Reshaping a nanobody against a bacterial DUF4242 protein

The target is a bacterial protein containing DUF4242, a domain of unknown function, and the chain used here may be just one domain of it. The binder is a 113-residue nanobody, a single antibody domain with three binding loops, CDR1 to CDR3. All the structures and binding effects described here are computed, and none is measured.

The target sequence is: MNTYMIRRRSAWKTPQELEEAANRSKRVGNEEMPDQVRWIRSYVVEEEDGQLGTVCIYQATDPEAIREHAKRAGLQADEIIPVAETVVVREDPA

The starting nanobody is: QVQLVESGGGLVQPGRSLRLSCAASGYTISLHFAAWYRQAPGKQRELVASISGSGRTYYADSVKGRFTISRDNGKNTVYLQMNSLKPEDTAVYYCNVMLPGYWGQGTQVTVSS

A model of the two together, with the target as the first chain:
Amino acid sequence: MNTYMIRRRSAWKTPQELEEAANRSKRVGNEEMPDQVRWIRSYVVEEEDGQLGTVCIYQATDPEAIREHAKRAGLQADEIIPVAETVVVREDPA
Amino acid sequence: QVQLVESGGGLVQPGRSLRLSCAASGYTISLHFAAWYRQAPGKQRELVASISGSGRTYYADSVKGRFTISRDNGKNTVYLQMNSLKPEDTAVYYCNVMLPGYWGQGTQVTVSS
């Protein structure tokens, strides 16, 4: 599997909408598509318009697996970018 | 082991105030969305307030202007200041870290004459 970055811009108005979407995303990835996608990490970002977006890191067999996961989970998937390299200077804060 | 411990609940008369606290361990609460939920008997659990890692706050319409969510990063603690309490605010209040979904055990708030 390869690593991809998925940018979801201004997709949620409230933290509750985001939580519901995250729960669907986790269920689809873990229960329906475990051999095709693996959710690694996300950063939730505050967009300029006051909405919430994400920068997500997934492993997947190909971008089409990411699109299928997004379709089942009700997520945007317009920006899927292959990750060329991972540089870890420090681990995320615990 | 992540733990969230709520405190500050109790029985109060309408119009009074309470301050709930949620102390976190094993998790740096200030880096993430933290929230207060409540569940009244026979009702679905509902979001009351949340605070983002940057300090931006969100409130349910039913509590806007009466409740304030805040946090103390030095104590790894989230607060809910509840003013002008009404009988309709009677519920078990839960502290939550919204993603990945850690929950406290809850603290009872009862507002009655």

The site on the target takes in a helical face (Pro15, Gln16, Glu19, Ala22 and Asn23), the loop residue Thr14 just before it, strand residues Glu46, Glu47, Gly50 and Gln51, and the tail residues Pro93 and Ala94. Residues are numbered sequentially along each chain, with no antibody numbering scheme. Every change is made in the nanobody, and each mutant is compared with the parent, meaning the best design up to that point.

The nanobody's Ser54, in CDR2, hydrogen bonds to the target's Glu46. Is S54R a gain, a loss or neutral for binding? It is predicted to be neutral, so the parent stays. Arg54 forms a salt bridge with Glu46, but the nanobody's Ser52 and Arg56 lose their own contacts with that glutamate, and its Thr28 loses a hydrogen bond to the target's Ala94. The new charge pair probably just replaces what it displaces.

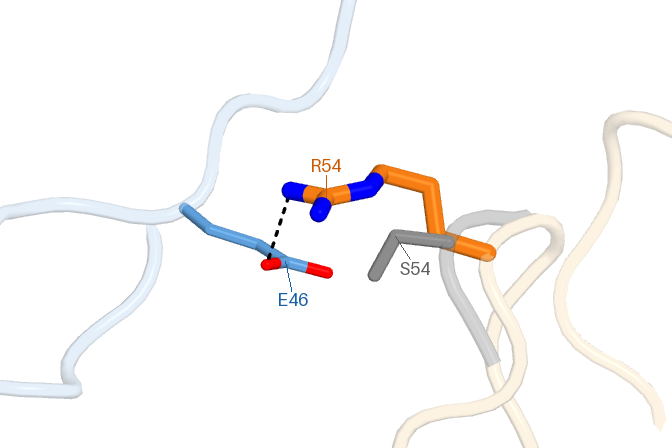
S54R beside the target's Glu46, with the old side chain in gray, the new one in orange and target residues in blue. Dashes in these pictures mark polar contacts in a single prediction; only those that persist from model to model count as bonds in the text.

Ser52, also in CDR2, hydrogen bonds to the same Glu46. How does S52G alter recognition of the target? Predicted recognition is about the same, and the change is not kept. Glycine makes no steady contact and the nanobody's Arg56 comes off Glu46, while its Tyr58 picks up the target's Thr14. This hydroxyl seems dispensable, perhaps because Ser54 still serves the glutamate.

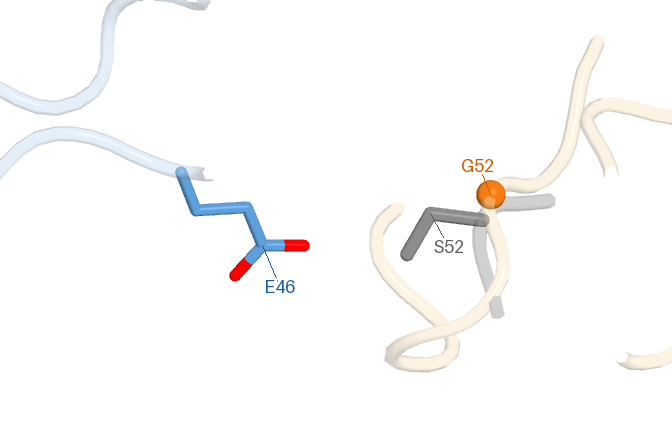
S52G and the target's Glu46.

Further along CDR2, Tyr58 rests against the target's Pro15. Does Y58Q give the target a stronger partner? No, an equivalent one by prediction, and the parent stands. Gln58 only grazes the target's Lys13, Thr14 and Pro15. Aromatic rings often stack well on proline, but this tyrosine apparently contributes little.

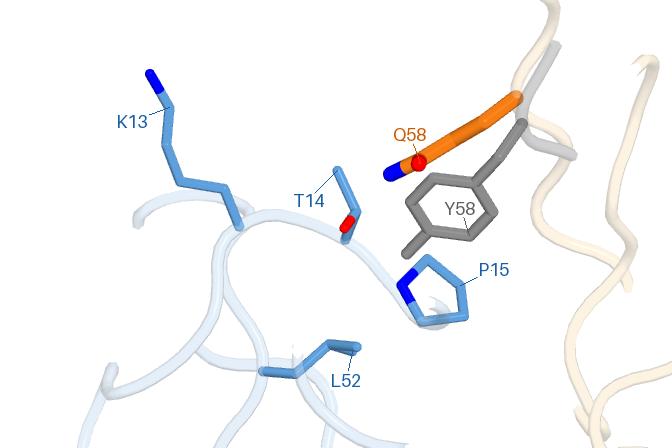
Y58Q with the target's Lys13, Thr14, Pro15 and Leu52.

In CDR1, Tyr27 brushes the target's Ala94 and Leu31 lies against its Pro93, while Leu99 in CDR3 contacts the target's Leu18 and Glu19. Do Y27L, L31D and L99G add up to a gain, a loss or neither? A predicted loss, so they are dropped. The mutant has no reliable modelled pose. Putting a charge beside a proline and stripping a leucine from the helix could each cost nonpolar contact, but their effects cannot be separated.

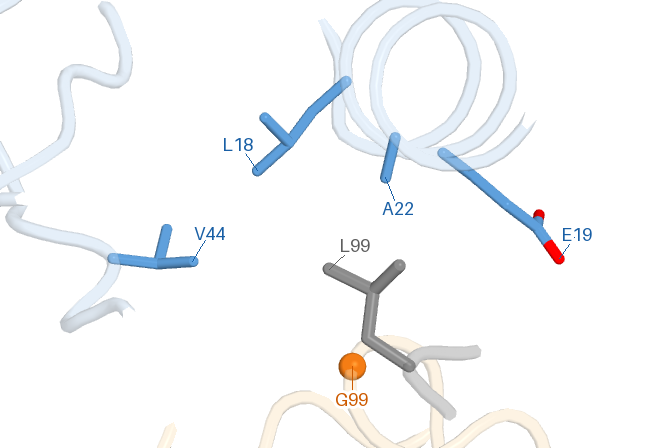
L99G with the target's Leu18, Glu19, Ala22 and Val44.

Met98 in CDR3 lies across the target's Pro15 and Glu19. What does M98H do to recognition? Recognition is predicted to improve, and this mutant becomes the parent. His98 itself hardly reaches Glu19, and the nanobody's Tyr37 loses its hydrogen bond to that residue. However, Tyr37 and its framework neighbour Leu47 make new contacts with the target's Gln16, and Ser50 in CDR2 meets the target's Pro15. The benefit may come from the way these neighbours settle against the helix.

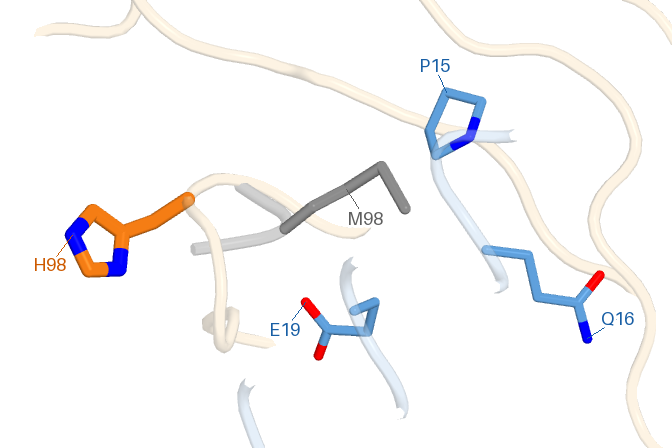
M98H with the target's Pro15, Gln16 and Glu19.

The nanobody now has Leu31 on the target's Pro93, Tyr58 on its Pro15 and His98 at the edge of its Glu19. Do L31F, Y58W and the reversion H98M make a stronger partner? Yes, a stronger one is predicted, and all three carry forward. Phe31 stays on Pro93, and Met98 again covers Pro15 and Glu19. Trp58 spreads over the target's Thr14, Pro15 and Leu52 and hydrogen bonds to the backbone of its Lys13. With methionine restored, this design differs from the start only at 31 and 58, so the larger rings are the likely source of the gain, though their shares are unknown.

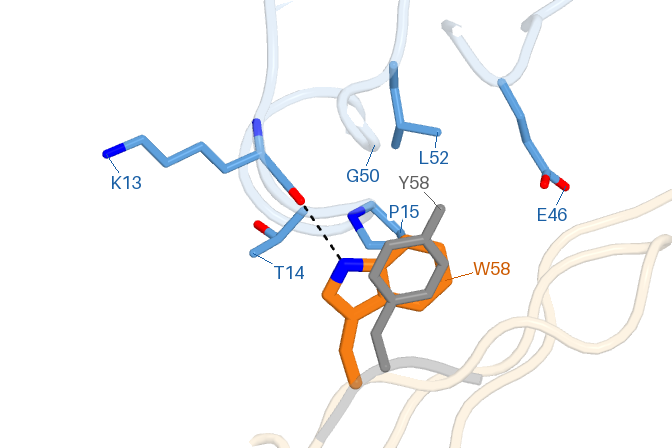
Y58W with the target's Lys13, Thr14, Pro15, Glu46, Gly50 and Leu52.

Thr28 in CDR1 hydrogen bonds to the backbone of the target's Ala94, Phe31 sits on the target's Pro93, and Ser52 bonds to its Glu46. Are T28S, F31Y and S52F together a gain, a loss or neutral? They compute as a loss and are set aside. Ser28 keeps a bond to Ala94, and Tyr31 stays on Pro93. Phe52 gives up Glu46 to lie on the target's Pro15 and Leu52, while the nanobody's Phe33 loses the target's Val44 and Leu52, and Trp58 loses its backbone bond. The new ring may be crowding its neighbours.

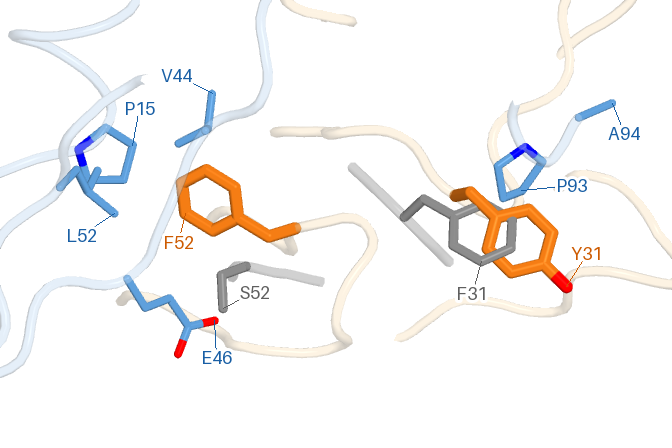
S52F and F31Y with the target's Pro15, Val44, Glu46, Leu52, Pro93 and Ala94.

The parent's Phe31 covers the target's Pro93, its Ser54 bonds to Glu46, and its Trp58 spans the target's Lys13 to Pro15 and Leu52. How does recognition respond to F31S, S54T and W58Y? It worsens in the prediction, and the parent is retained. Thr54 keeps the Glu46 bond, and Ser31 and the nanobody's Ser30 both bond to the backbone of the target's Ala94, but Tyr58 holds only Pro15. The extra hydrogen bonds apparently do not make up for the lost ring surface.

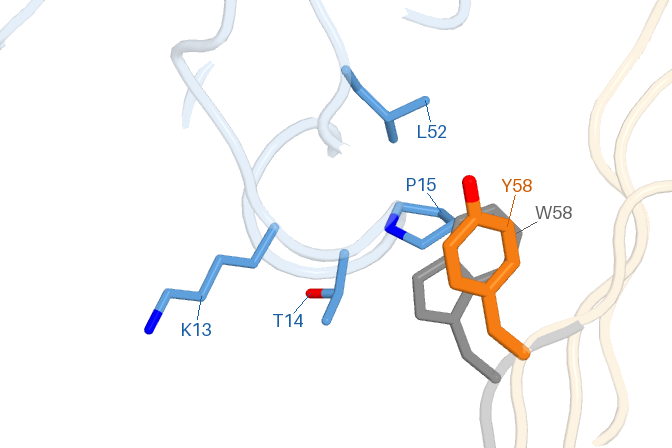
W58Y with the target's Lys13, Thr14, Pro15 and Leu52.

The nanobody's Ser52 still offers its hydroxyl to the target's Glu46. Would S52R alone make a stronger partner? No, a far weaker one is predicted, with no dependable pose, and it is discarded. Arginine complements glutamate in charge, but it needs room. Since glycine is tolerated here and phenylalanine appears in a poorer mutant, size is the likeliest problem.

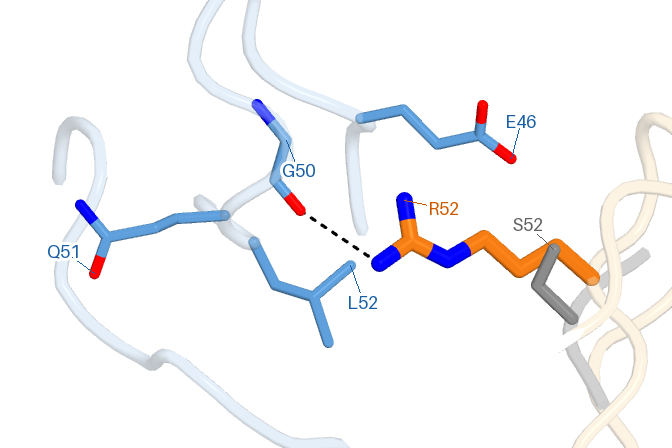
S52R with the target's Glu46, Gly50, Gln51 and Leu52.

The nanobody's Ser30 has no steady contact, its Phe33 touches the target's Pro15, Val44 and Leu52, and its Ser50 just reaches Pro15. Is the trio S30G, F33M and S50T a gain, a loss or neutral? A predicted gain, which makes it the new parent. Gly30 remains out of contact, while Met33, Thr50 and the framework's Leu47 all lie against Pro15. The nanobody's Tyr37 packs against the target's Glu19 and hydrogen bonds to it, though Trp58 lets go of Lys13 and Leu52. A flexible methionine and an added methyl group may fit the start of the helix more closely, but no single change can take the credit.

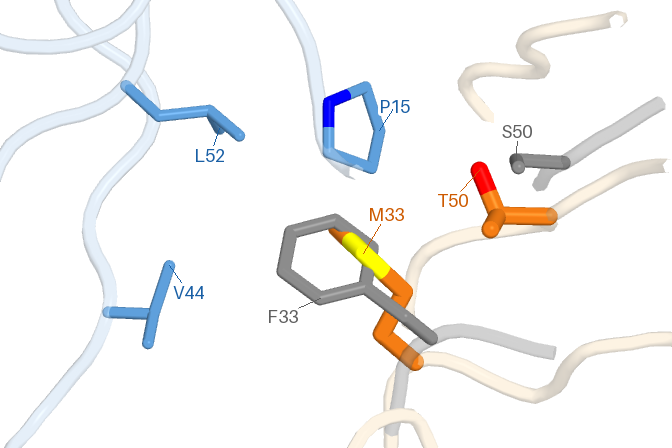
F33M and S50T with the target's Pro15, Val44 and Leu52.

Arg56 in CDR2 touches the target's Gly50 and bonds to its backbone, Trp58 covers the target's Thr14 to Gln16, and Pro100 in CDR3 skims its Glu19. How do R56K, W58Q and P100H affect recognition? Predicted recognition falls sharply, so none is kept. Lys56 preserves the backbone bond, but Gln58 touches only Pro15 and His100 finds no steady partner. The nanobody's Tyr37, Leu47 and Leu99 also lose packing along the helix. Glutamine could stand in for tyrosine earlier, but it may be a poor substitute for the broader tryptophan.

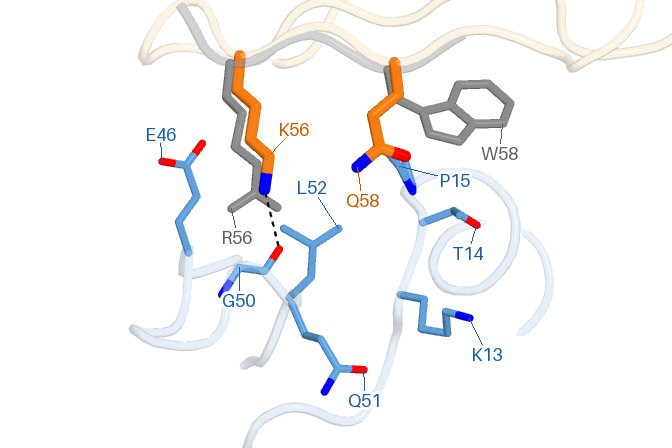
W58Q and R56K with the target's Lys13, Thr14, Pro15, Glu46, Gly50, Gln51 and Leu52.

The parent's Thr28 bonds to the target's Ala94, its Trp58 caps the start of the target helix, and its Met98 lies on Pro15 and Glu19 there. Do T28E, W58L and M98H yield a stronger partner? No, the prediction is a much weaker one, without a trustworthy pose, and the parent stays. Histidine at 98 helped in an earlier setting, but that does not guarantee a good combination. The smaller side chain at 58 and the added negative charge near the target's tail are both plausible causes.

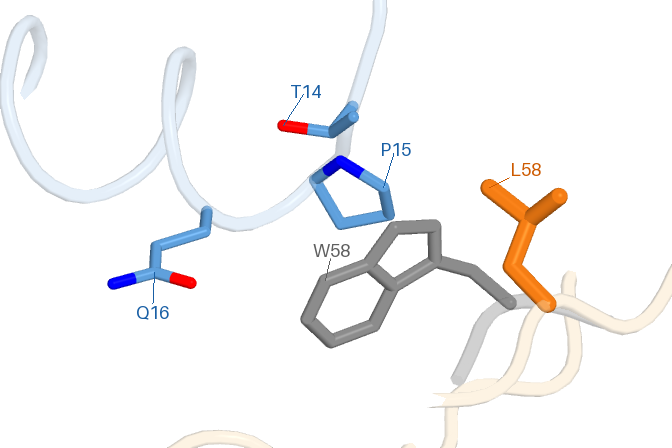
W58L with the target's Thr14, Pro15 and Gln16.

Thr57 sits between Arg56 and Trp58 in CDR2 and has no steady contact with the target. Is T57I a gain, a loss or neutral? It is a predicted gain and joins the parent. Ile57 makes no steady contact either, so the contacts do not explain the result. Isoleucine favors extended backbone and might steady its neighbours, but that is a guess.

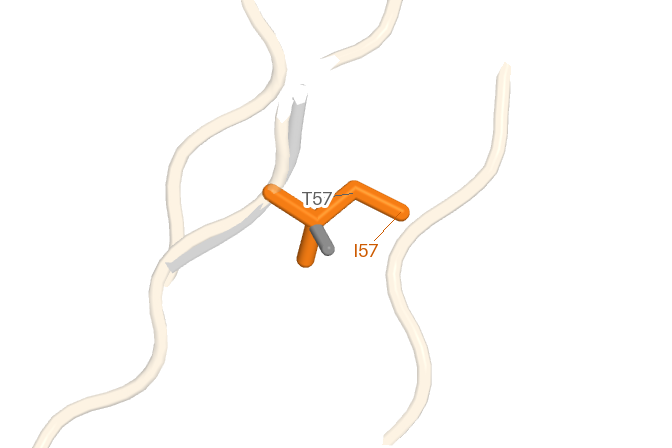
T57I, with no target residue near enough to be drawn.

Phe31 lies on the target's Pro93, while the nanobody's Ser54 bonds to the target's Glu46 and Arg56 now rests against that glutamate. What happens to recognition with F31T, S54P and R56G? It is predicted to become much worse, and the changes are dropped. The pose shifts, and although Thr31 still meets Pro93, Pro54 and Gly56 scarcely reach Glu46. Neither has a side chain that can donate a hydrogen bond, so CDR2 probably loses much of its hold on the acid.

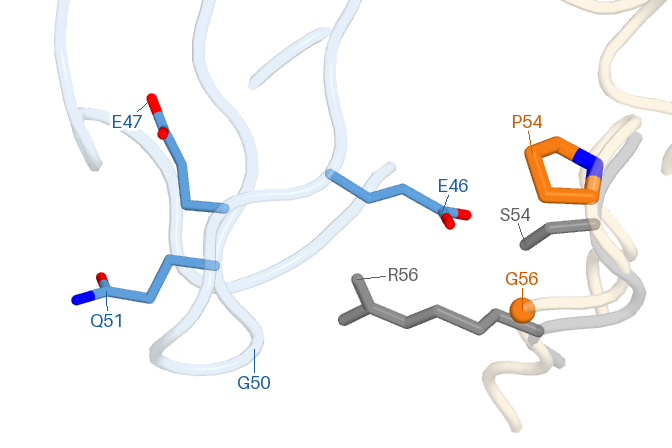
R56G and S54P with the target's Glu46, Glu47, Gly50 and Gln51.

The parent has Phe31 on the target's Pro93, Thr50 on its Pro15 and Trp58 across its Thr14 to Gln16. Is the target offered a stronger partner by F31S, T50S and W58Y? No, a far weaker one in the computation, so the parent is unchanged. Ser50 and Tyr58 still touch Pro15, but Ser31 only brushes the tail and the pose moves. The nanobody's Thr28 loses its backbone pairing with Ala94, and its Tyr37 leaves Glu19 for Gln16. Shrinking side chains at both the helix and the tail likely loosens the fit.

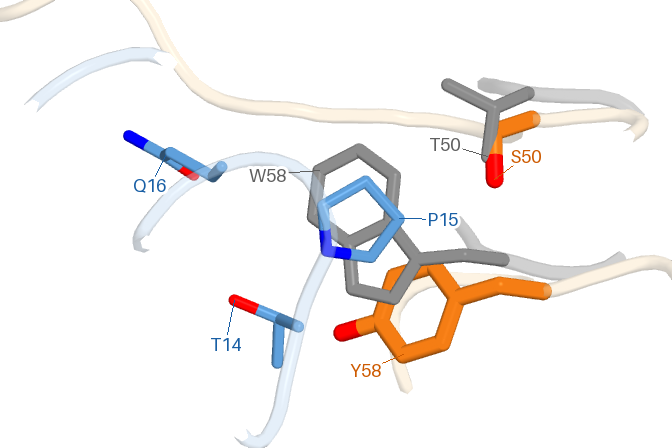
W58Y and T50S with the target's Thr14, Pro15 and Gln16.

The nanobody's Tyr27 lightly touches the target's Ala94, and its Ser54 and Arg56 both meet Glu46. Do Y27W, S54R and R56L amount to a gain, a loss or neither? A large predicted loss, with no convincing pose, and they go no further. S54R alone was neutral in the starting design, so suspicion falls on the other changes or on the altered surroundings. An arginine at 54 may be unable to replace the one at 56.

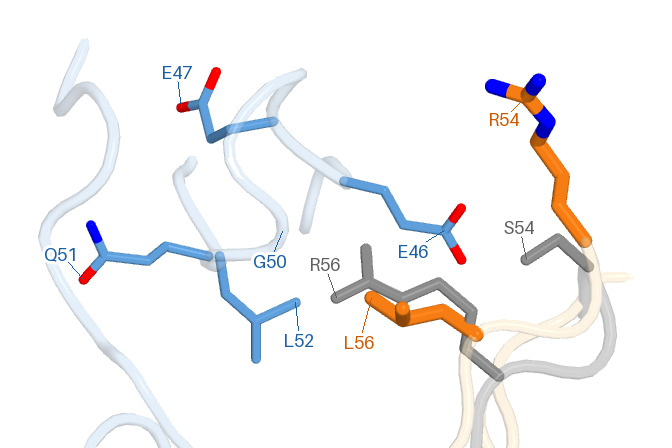
R56L and S54R with the target's Glu46, Glu47, Gly50, Gln51 and Leu52.

Thr28 pairs its backbone with that of the target's Ala94, Ser54 bonds to the target's Glu46, and Arg56 lies against the same acid. How do T28I, S54N and R56F alter recognition? Modelled recognition worsens greatly, and the parent is kept. Ile28 retains the backbone pairing and Asn54 the hydrogen bond, but Phe56 only skirts the target's Pro15, Glu46 and Gly50. Losing a positive charge beside the glutamate is a reasonable explanation, though no mutant tests position 56 alone.

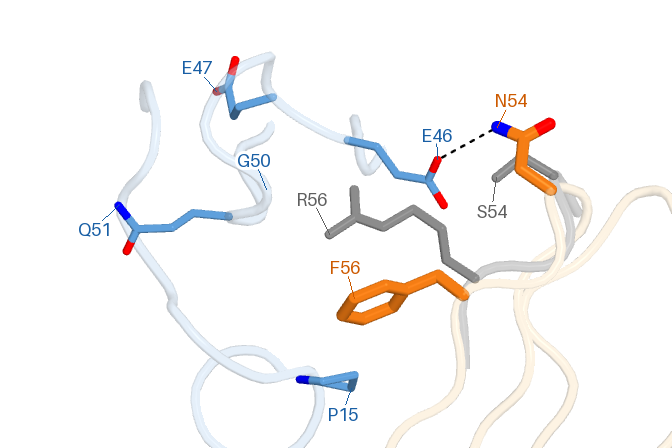
R56F and S54N with the target's Pro15, Glu46, Glu47, Gly50 and Gln51.

The parent's Ser54 keeps its hydrogen bond to the target's Glu46. Does S54L by itself make a stronger partner? No, it is predicted to make a far weaker one, with no reliable pose, and it is not adopted. Leucine puts a nonpolar group against a carboxylate and offers no hydrogen bond. The longer arginine was tolerated here in the starting design, so polarity probably matters more than size.

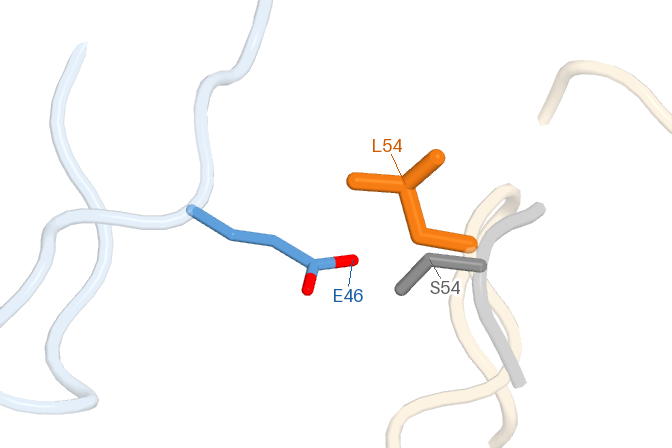
S54L and the target's Glu46.

The best design overall is the parent produced by T57I, which carries S30G, L31F, F33M, S50T, T57I and Y58W. It is predicted to bind far better than the start, although its modelled interface is only moderately certain.

Its sequence is: QVQLVESGGGLVQPGRSLRLSCAASGYTIGFHMAAWYRQAPGKQRELVATISGSGRIWYADSVKGRFTISRDNGKNTVYLQMNSLKPEDTAVYYCNVMLPGYWGQGTQVTVSS

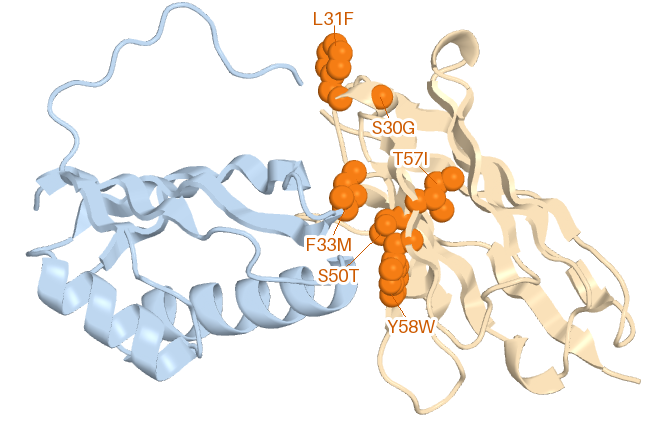
The whole final complex, with the target in pale blue, the nanobody in pale orange and the side chains that differ from the start as orange spheres.

On this target, the predictions favor a close, largely nonpolar fit around Pro15, supplied by the nanobody's Met33, Leu47, Thr50, Trp58 and Met98. Further along the helix, the nanobody's Tyr37 hydrogen bonds to the target's Glu19, and its Leu99 covers Glu19 and Ala22. At the target's tail, the favored arrangement is Phe31 on Pro93 and a backbone bond from position 28 to Ala94. Around the target's Glu46, the predictions favor a small residue at 52, a hydrogen bond donor such as serine at 54, and arginine at 56, with isoleucine at 57 helping for reasons the contacts do not reveal.

The clearest things to avoid are arginine at 52 and leucine at 54, each of which sharply lowers predicted binding on its own. Every mutant that replaces Trp58, Phe31 or Arg56 also fares worse, though always alongside other changes, so those preferences are less firmly established.